User: The target is an EfeO-type cupredoxin-like domain-containing protein from an Actinomycetes bacterium.

Target sequence: MRDDPVSLHRRRRLARWAVLGLSLALLCPACSDTHSARPGSVTDVAVKDFHIGPGKTHVSAGQVAFRVHNGGPSTHEFVVARTDLGDADLPLGPDGLSVDEDSPQIHVVTEDSELDIGESRVLVASLPPGHYVFYCNLEGHYLGGMHASLVVS

Starting nanobody, numbered sequentially rather than by an antibody scheme: QVQLVESGGGLVQAGDSLRLSCAASGLTSSIVVMGWFRQAPGREREFVASINVGLGITYGTDSVKGRFAISRDNAKNTMYLQMNSLKPEDTAVYYCAALVYRPGRGLLNYWGQGTQVTVSS

A model of the two together, with the target as the first chain:
Amino acid sequence: MRDDPVSLHRRRRLARWAVLGLSLALLCPACSDTHSARPGSVTDVAVKDFHIGPGKTHVSAGQVAFRVHNGGPSTHEFVVARTDLGDADLPLGPDGLSVDEDSPQIHVVTEDSELDIGESRVLVASLPPGHYVFYCNLEGHYLGGMHASLVVS
Amino acid sequence: QVQLVESGGGLVQAGDSLRLSCAASGLTSSIVVMGWFRQAPGREREFVASINVGLGITYGTDSVKGRFAISRDNAKNTMYLQMNSLKPEDTAVYYCAALVYRPGRGLLNYWGQGTQVTVSS
Repeated sequence: MRDDPVSLHRRRRLARWAVLGLSLALLCPACSDTHSARPGSVTDVAVKDFHIGPGKTHVSAGQVAFRVHNGGPSTHEFVVARTDLGDADLPLGPDGLSVDEDSPQIHVVTEDSELDIGESRVLVASLPPGHYVFYCNLEGHYLGGMHASLVVS
Repeated sequence: QVQLVESGGGLVQAGDSLRLSCAASGLTSSIVVMGWFRQAPGREREFVASINVGLGITYGTDSVKGRFAISRDNAKNTMYLQMNSLKPEDTAVYYCAALVYRPGRGLLNYWGQGTQVTVSS
């Protein structure tokens, strides 16, 4: 066997909705964290080996902020995708270790491809109503249980 | 430090069933995922199915969905692949694999030696 224990088949995708995040420019930076005072939605997302735990499983459609924290002990990726599939039913790539992000069954909305241990990031996306999934796409992490669902309505 | 031993392969006819077993031993508490891969002659190894040890969630490739079922006996540290409605295209060496978590090193792959499954028409 010539298989390496780590073969990172990670693809970086730029956040395609970052421009919509600028519509909050009318607010001070401290107010962007104030969940109750905004028309948009905010949810915390805990990421760790081997768990993704959103603080909410349902948010209102529109501008959504994800406050993502990596509790470690590994570096992780955080992907948000729209799909009709359940979070445990995502298609796998040919190696069987990672989600196939080129599948027509899923549409990646935004991602952070490198959350270091202890890092926090805010990802903002405009989300129409639908079913969304979160996952880490480092090799084996999805199969390890790093996925969750979000309903947007 | 994890050893995997497959059993249950053999020669069968199309339409038959077969059950593969994979017994894990050693530092089995560190196993996060167990799975099956297969390699037919002249082809690259391909993913068949896996099971998350802690959550019991199963994953499977489209070509075997509805025909193969993966399961695990936690008490025996043994994983099974129930293969129904076998086709000649399922002919391959089947490998048990385990993804073992090592803090600071990530997930490491361990492999069994393989068991031959041959499906004649």

All structures and binding outcomes here are computed predictions, not assay results.

The first candidate makes S50W and N52I in CDR2. The binder's Ser50 grazes target Leu143, while its Asn52 hydrogen-bonds to the target backbone at Leu143 and Gly144. What happens?

Expert: It is a much poorer predicted binder than the starting design, which is kept. No reliable pose emerges. Isoleucine cannot make asparagine's side-chain hydrogen bonds, and tryptophan may crowd the site, so either could be responsible.

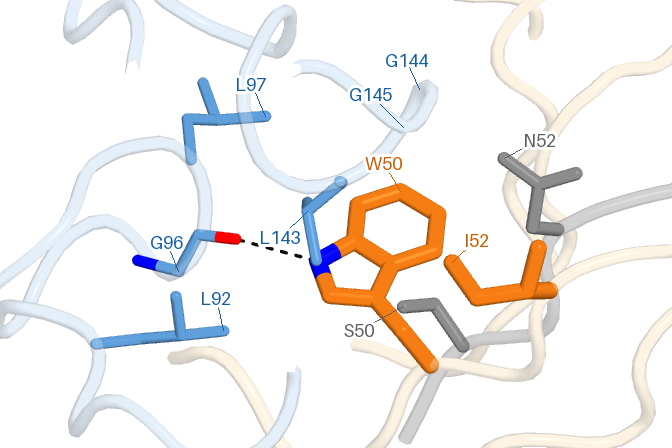
N52I and S50W, with old side chains gray, new ones orange, and target residues, including Leu143 and Gly144, blue. Only one of the repeated predictions is pictured each time, with dashes for its possible hydrogen bonds; some don't hold up in repeat predictions, and the text doesn't count them.

User: What about S50D with Y101H? In CDR3, Tyr101 lies against target Asp49 and Phe50 and hydrogen-bonds to the aspartate.

Expert: This too is a far poorer predicted binder, and its placement is uncertain. Aspartate may put a charge beside the target's nonpolar Leu143, while histidine offers less hydrophobic surface than tyrosine.

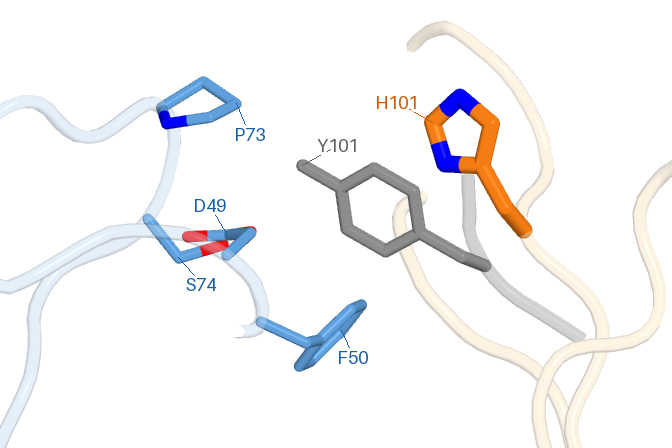
Y101H, laid onto the earlier pose, near target Asp49 and Phe50.

User: And S30G with R105E? Ser30 in CDR1 has no lasting target contact, and Arg105 in CDR3 only brushes target Val6.

Expert: The pair gives a better predicted binder, which becomes the best design so far. Neither new residue touches the target consistently, and binder Tyr101 loses its contacts with target Asp49, so the contacts do not explain the gain.

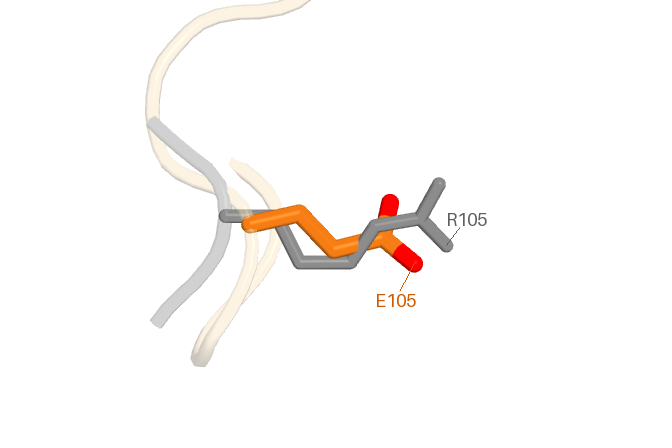
R105E, with no target residue near enough to draw.

User: Building on that, what do Y101L and L107I do? Both original CDR3 residues touch target Phe50, and Leu107 also meets target Gly140.

Expert: They make a poorer predicted binder and are dropped. Binder Leu101 still reaches target Phe50, but binder Ile107 rests on target Glu139 instead. Losing an aromatic ring or moving a branch point may loosen the fit around the phenylalanine.

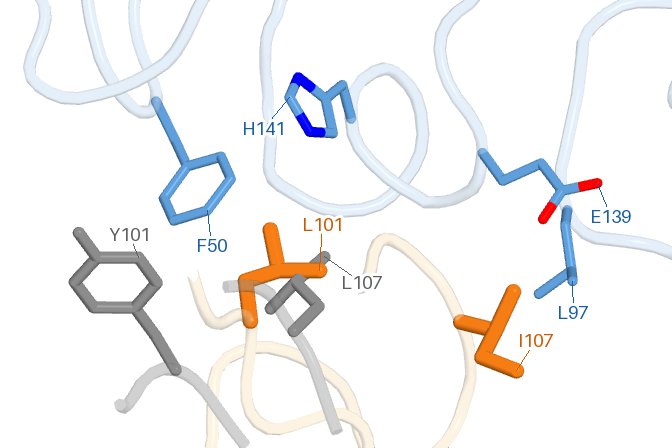
L107I and Y101L near target Phe50 and Glu139, with the old binder laid onto the new pose.

User: Suppose L107I comes with V32I instead? In the best design so far, CDR1's Val32 sits against target Phe50 and Gly144.

Expert: Again the result is a poorer predicted binder. The binder's Ile107 keeps the leucine's partners this time, but its Ile32 touches only target Phe50. The lost contact with target Gly144 may matter, though neither change is tested alone.

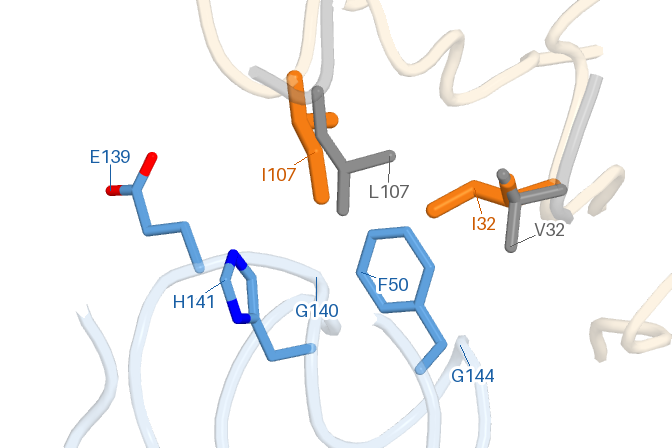
L107I and V32I among target Phe50, Gly140 and Gly144.

User: How about Y59L with N109G? Tyr59 in CDR2 lies against target Tyr142 and Leu143, and hydrogen-bonds to the target's Leu143 backbone and His147. Asn109 in CDR3 skims target Leu97.

Expert: That candidate is a much poorer predicted binder, with no dependable pose. Leucine lacks tyrosine's ring and hydroxyl, a plausible cause, although glycine could also make CDR3 too flexible.

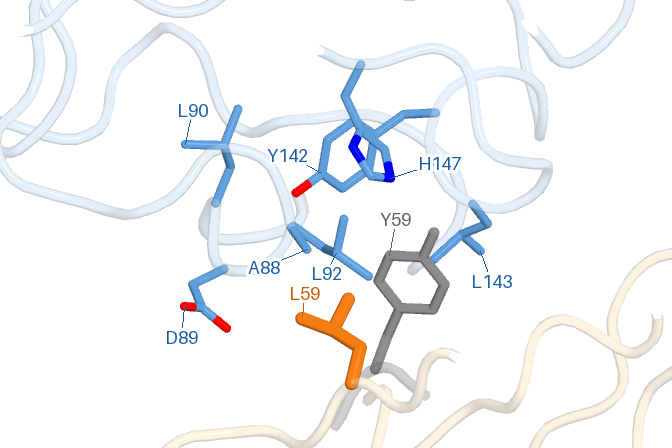
Y59L near target Tyr142, Leu143 and His147.

User: What if V32I is paired with N52R, changing two binder residues that contact target Gly144?

Expert: A far poorer predicted binder results, and it cannot be placed with confidence. Arginine can donate hydrogen bonds, but it is probably too long to meet the target backbone where asparagine does.

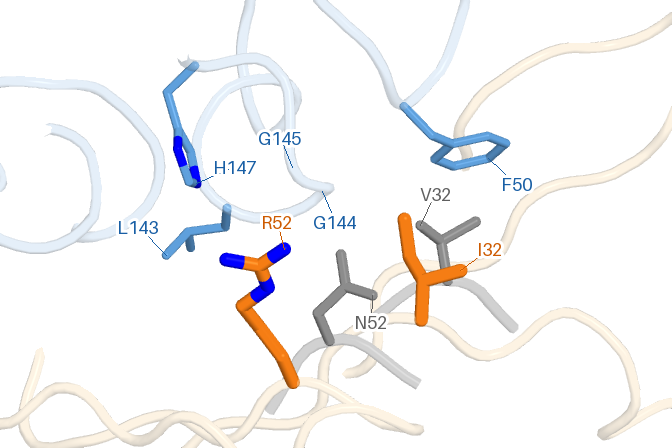
N52R and V32I beside target Phe50, Leu143 and Gly144.

User: What about V32S and Y59S, replacing the valine on target Phe50 and the tyrosine bonded to target His147?

Expert: Together they yield a much poorer predicted binder. There is no trustworthy pose to inspect, but serine is likely too small to replace either residue's packing, or to put its hydroxyl where tyrosine's reaches.

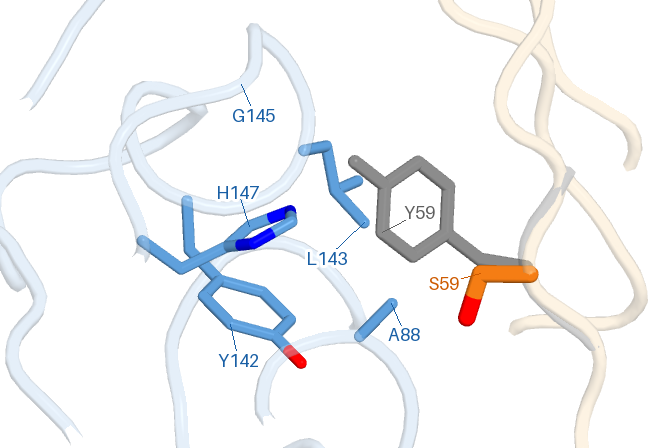
Y59S, overlaid on the earlier pose, near target Tyr142, Leu143 and His147.

User: And V33I with N52S? Val33 in CDR1 touches target Leu143, whose backbone bonds to binder Asn52.

Expert: This is a far poorer predicted binder, again without a settled pose. Serine may fall short of the target backbone, or isoleucine's extra carbon may not fit.

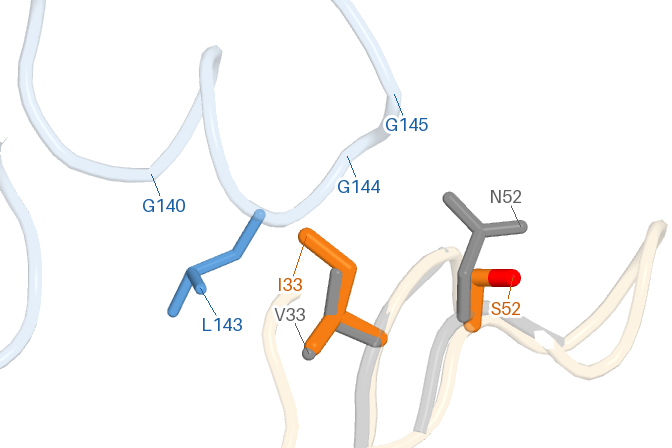
V33I and N52S, laid onto the earlier pose, beside target Leu143 and Gly144.

User: How do Y59W and Y101V fare? The first tyrosine contacts target Tyr142, Leu143 and His147, and the second target Phe50.

Expert: They produce a much poorer predicted binder. Binder Trp59 lies against target Leu92, Tyr142 and Leu143 and hydrogen-bonds to the target's Ala88 backbone, but the tyrosine's hydrogen bonds are gone. Binder Val101 still touches target Phe50. Aromatic bulk may be no substitute for that hydroxyl, though the smaller valine could contribute.

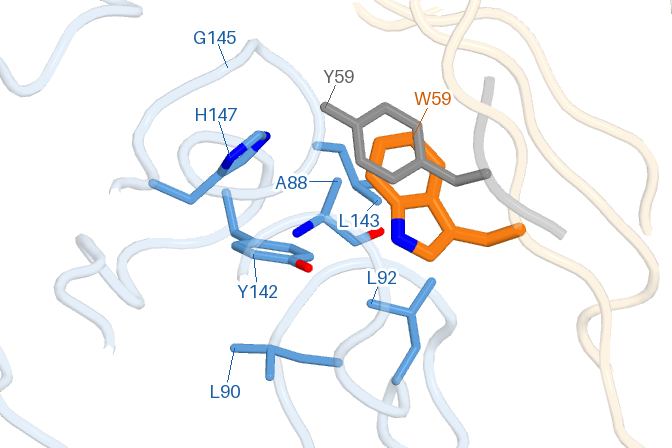
Y59W among target Ala88, Leu92, Tyr142 and Leu143.

User: What about S50G with N109R? The serine lightly touches target Leu143, and the asparagine target Leu97.

Expert: This candidate is a better predicted binder and takes over as the best design so far. The binder's Gly50 makes no steady contact, while its Arg109 hydrogen-bonds to the target's Asp95 backbone and lies against target Leu97. The pose shifts, bringing framework Phe37 onto target Asp95 and letting binder Tyr59 bond to the target's Tyr142 backbone. Arginine's reach may supply an anchor and glycine may make room, but their effects cannot be separated.

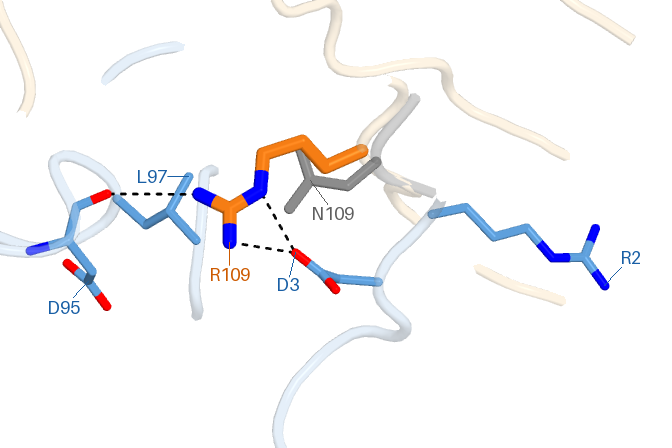
N109R near target Asp95 and Leu97.

User: From there, what do L55D and L107Y do? Leu55 in CDR2 grazes target Gly145, and binder Leu107 rests on target Phe50 and Gly140.

Expert: The outcome is a much poorer predicted binder. The binder's Asp55 has no stable contact, while its Tyr107 meets target Phe50 and His141 and forms a backbone-to-backbone hydrogen bond with target Val6. Binder Tyr59 loses its bond to target Tyr142, and binder Leu99 leaves target Leu97. The larger ring may push the binder out of register.

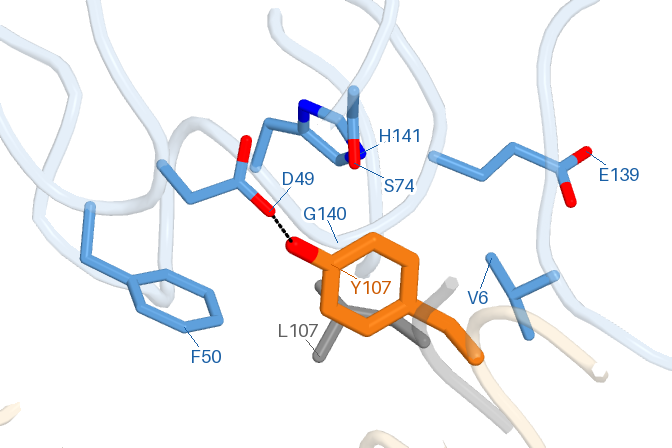
L107Y near target Val6, Phe50 and His141.

User: And Y101I with E105M? Binder Tyr101 leans on target Phe50, while binder Glu105 has no regular partner.

Expert: That is a poorer predicted binder. The isoleucine still touches target Phe50 and the methionine gains no steady contact, but binder Val32 parts from target Gly144. A flat ring may suit the phenylalanine better than a branched chain does.

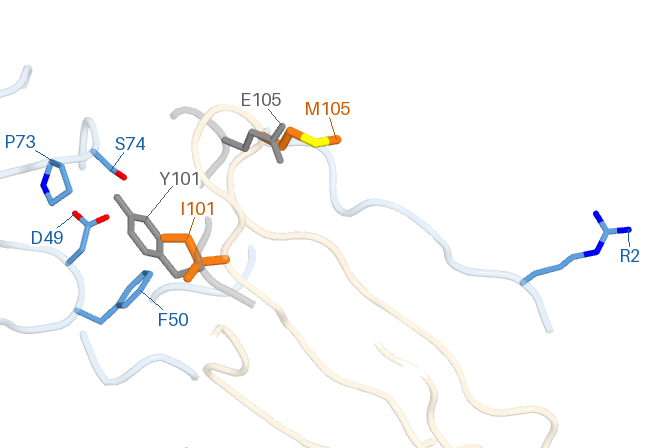
Y101I and E105M, with target residues including Asp49 and Phe50.

User: What happens with Y59I and L108W? Binder Tyr59 now contacts target Ala88, Tyr142, Leu143 and His147, and Leu108 in CDR3 just reaches target Pro5.

Expert: They give a far poorer predicted binder. Binder Ile59 touches target Tyr142 and Leu143 without hydrogen bonds, and the binder's Val32 and Phe37 lose target Gly144 and Asp95, respectively. CDR3 settles Trp108 on target Pro5 and gains backbone bonds to target Asp4 and Val6. These contacts near the target's N-terminus apparently cannot offset the losses.

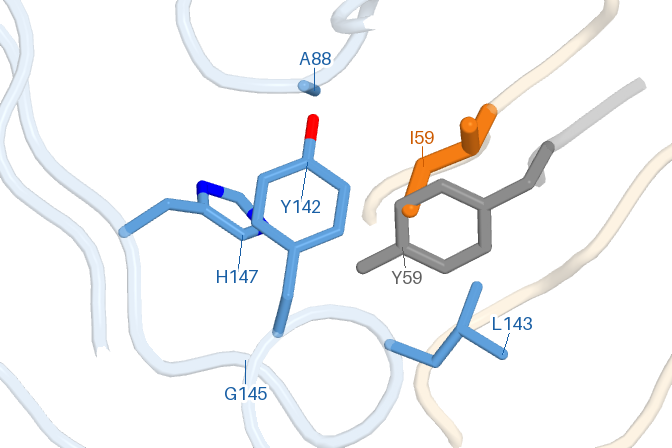
Y59I beside target Tyr142, Leu143 and His147.

User: How about Y59L, at that same tyrosine, with L99Q? Leu99 in CDR3 sits against target Leu97.

Expert: The candidate is a much poorer predicted binder whose pose is unresolved. Leucine cannot supply the tyrosine's hydrogen bonds, and polar glutamine probably weakens a hydrophobic contact.

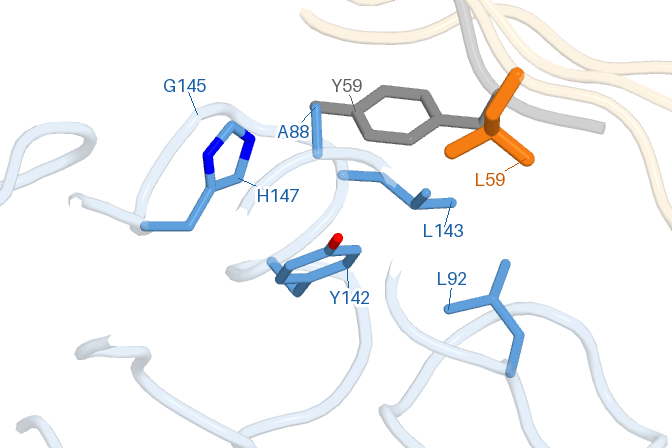
Y59L, overlaid on the earlier pose, near target Ala88, Tyr142 and His147.

User: And Y59Q with Y101R, replacing the tyrosines at target Leu143 and Phe50?

Expert: This makes a far poorer predicted binder, with no convincing pose. Both new side chains can hydrogen-bond, but they are flexible and polar, and likely cannot pack as the rings do.

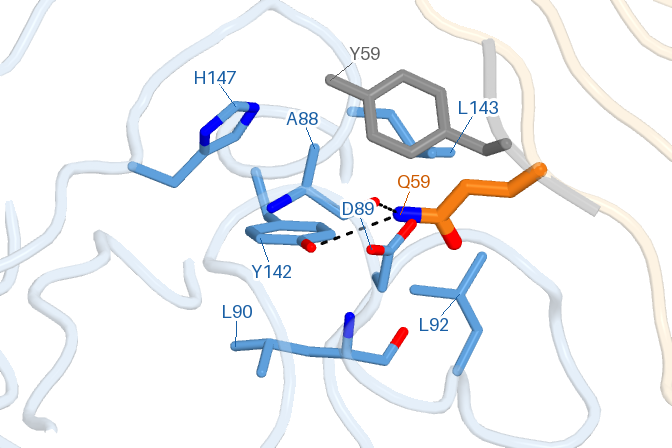
Y59Q near target Tyr142, Leu143 and His147.

User: Which design is best overall?

Expert: The one carrying S30G, S50G, R105E and N109R. It is a much better predicted binder than the start, with a confidently modelled interface.

Its sequence: QVQLVESGGGLVQAGDSLRLSCAASGLTSGIVVMGWFRQAPGREREFVAGINVGLGITYGTDSVKGRFAISRDNAKNTMYLQMNSLKPEDTAVYYCAALVYRPGEGLLRYWGQGTQVTVSS

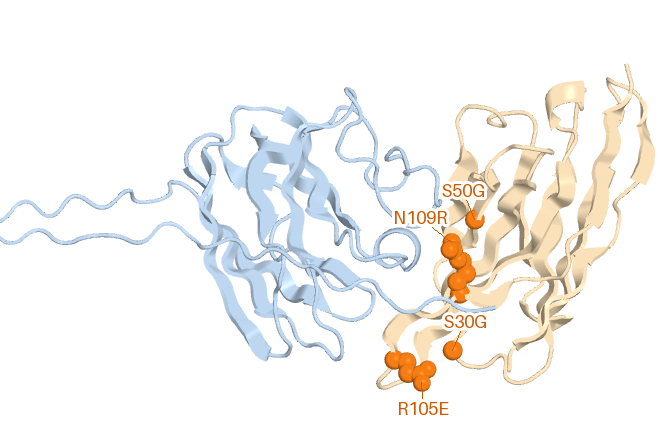
The whole final complex, with the target pale blue, the binder pale orange and side chains that differ from the start as orange spheres.

User: What does this target want from a binder?

Expert: The predictions favor hydrogen bonds to the target backbone from Tyr142 to Gly144, supplied by the binder's short amide Asn52 and aromatic Tyr59, which also bonds to target His147. Hydrophobic packing surrounds them: binder Val33 on target Leu143, binder Val32, Tyr101 and Leu107 around target Phe50, and binder Leu99 on target Leu97. Framework Phe37 and Phe47 cover the target loop around Gly96.

In the binder, they also favor tiny Gly50 together with long Arg109, which reaches the target's Asp95 backbone, and Gly30 together with Glu105, for unclear reasons.

They argue most strongly against replacing the binder's Asn52 or Tyr59, and also against bulk or negative charge at its position 50, losing Tyr101 or reshaping Leu107. Because every change comes in a pair, these preferences for single positions remain inferences.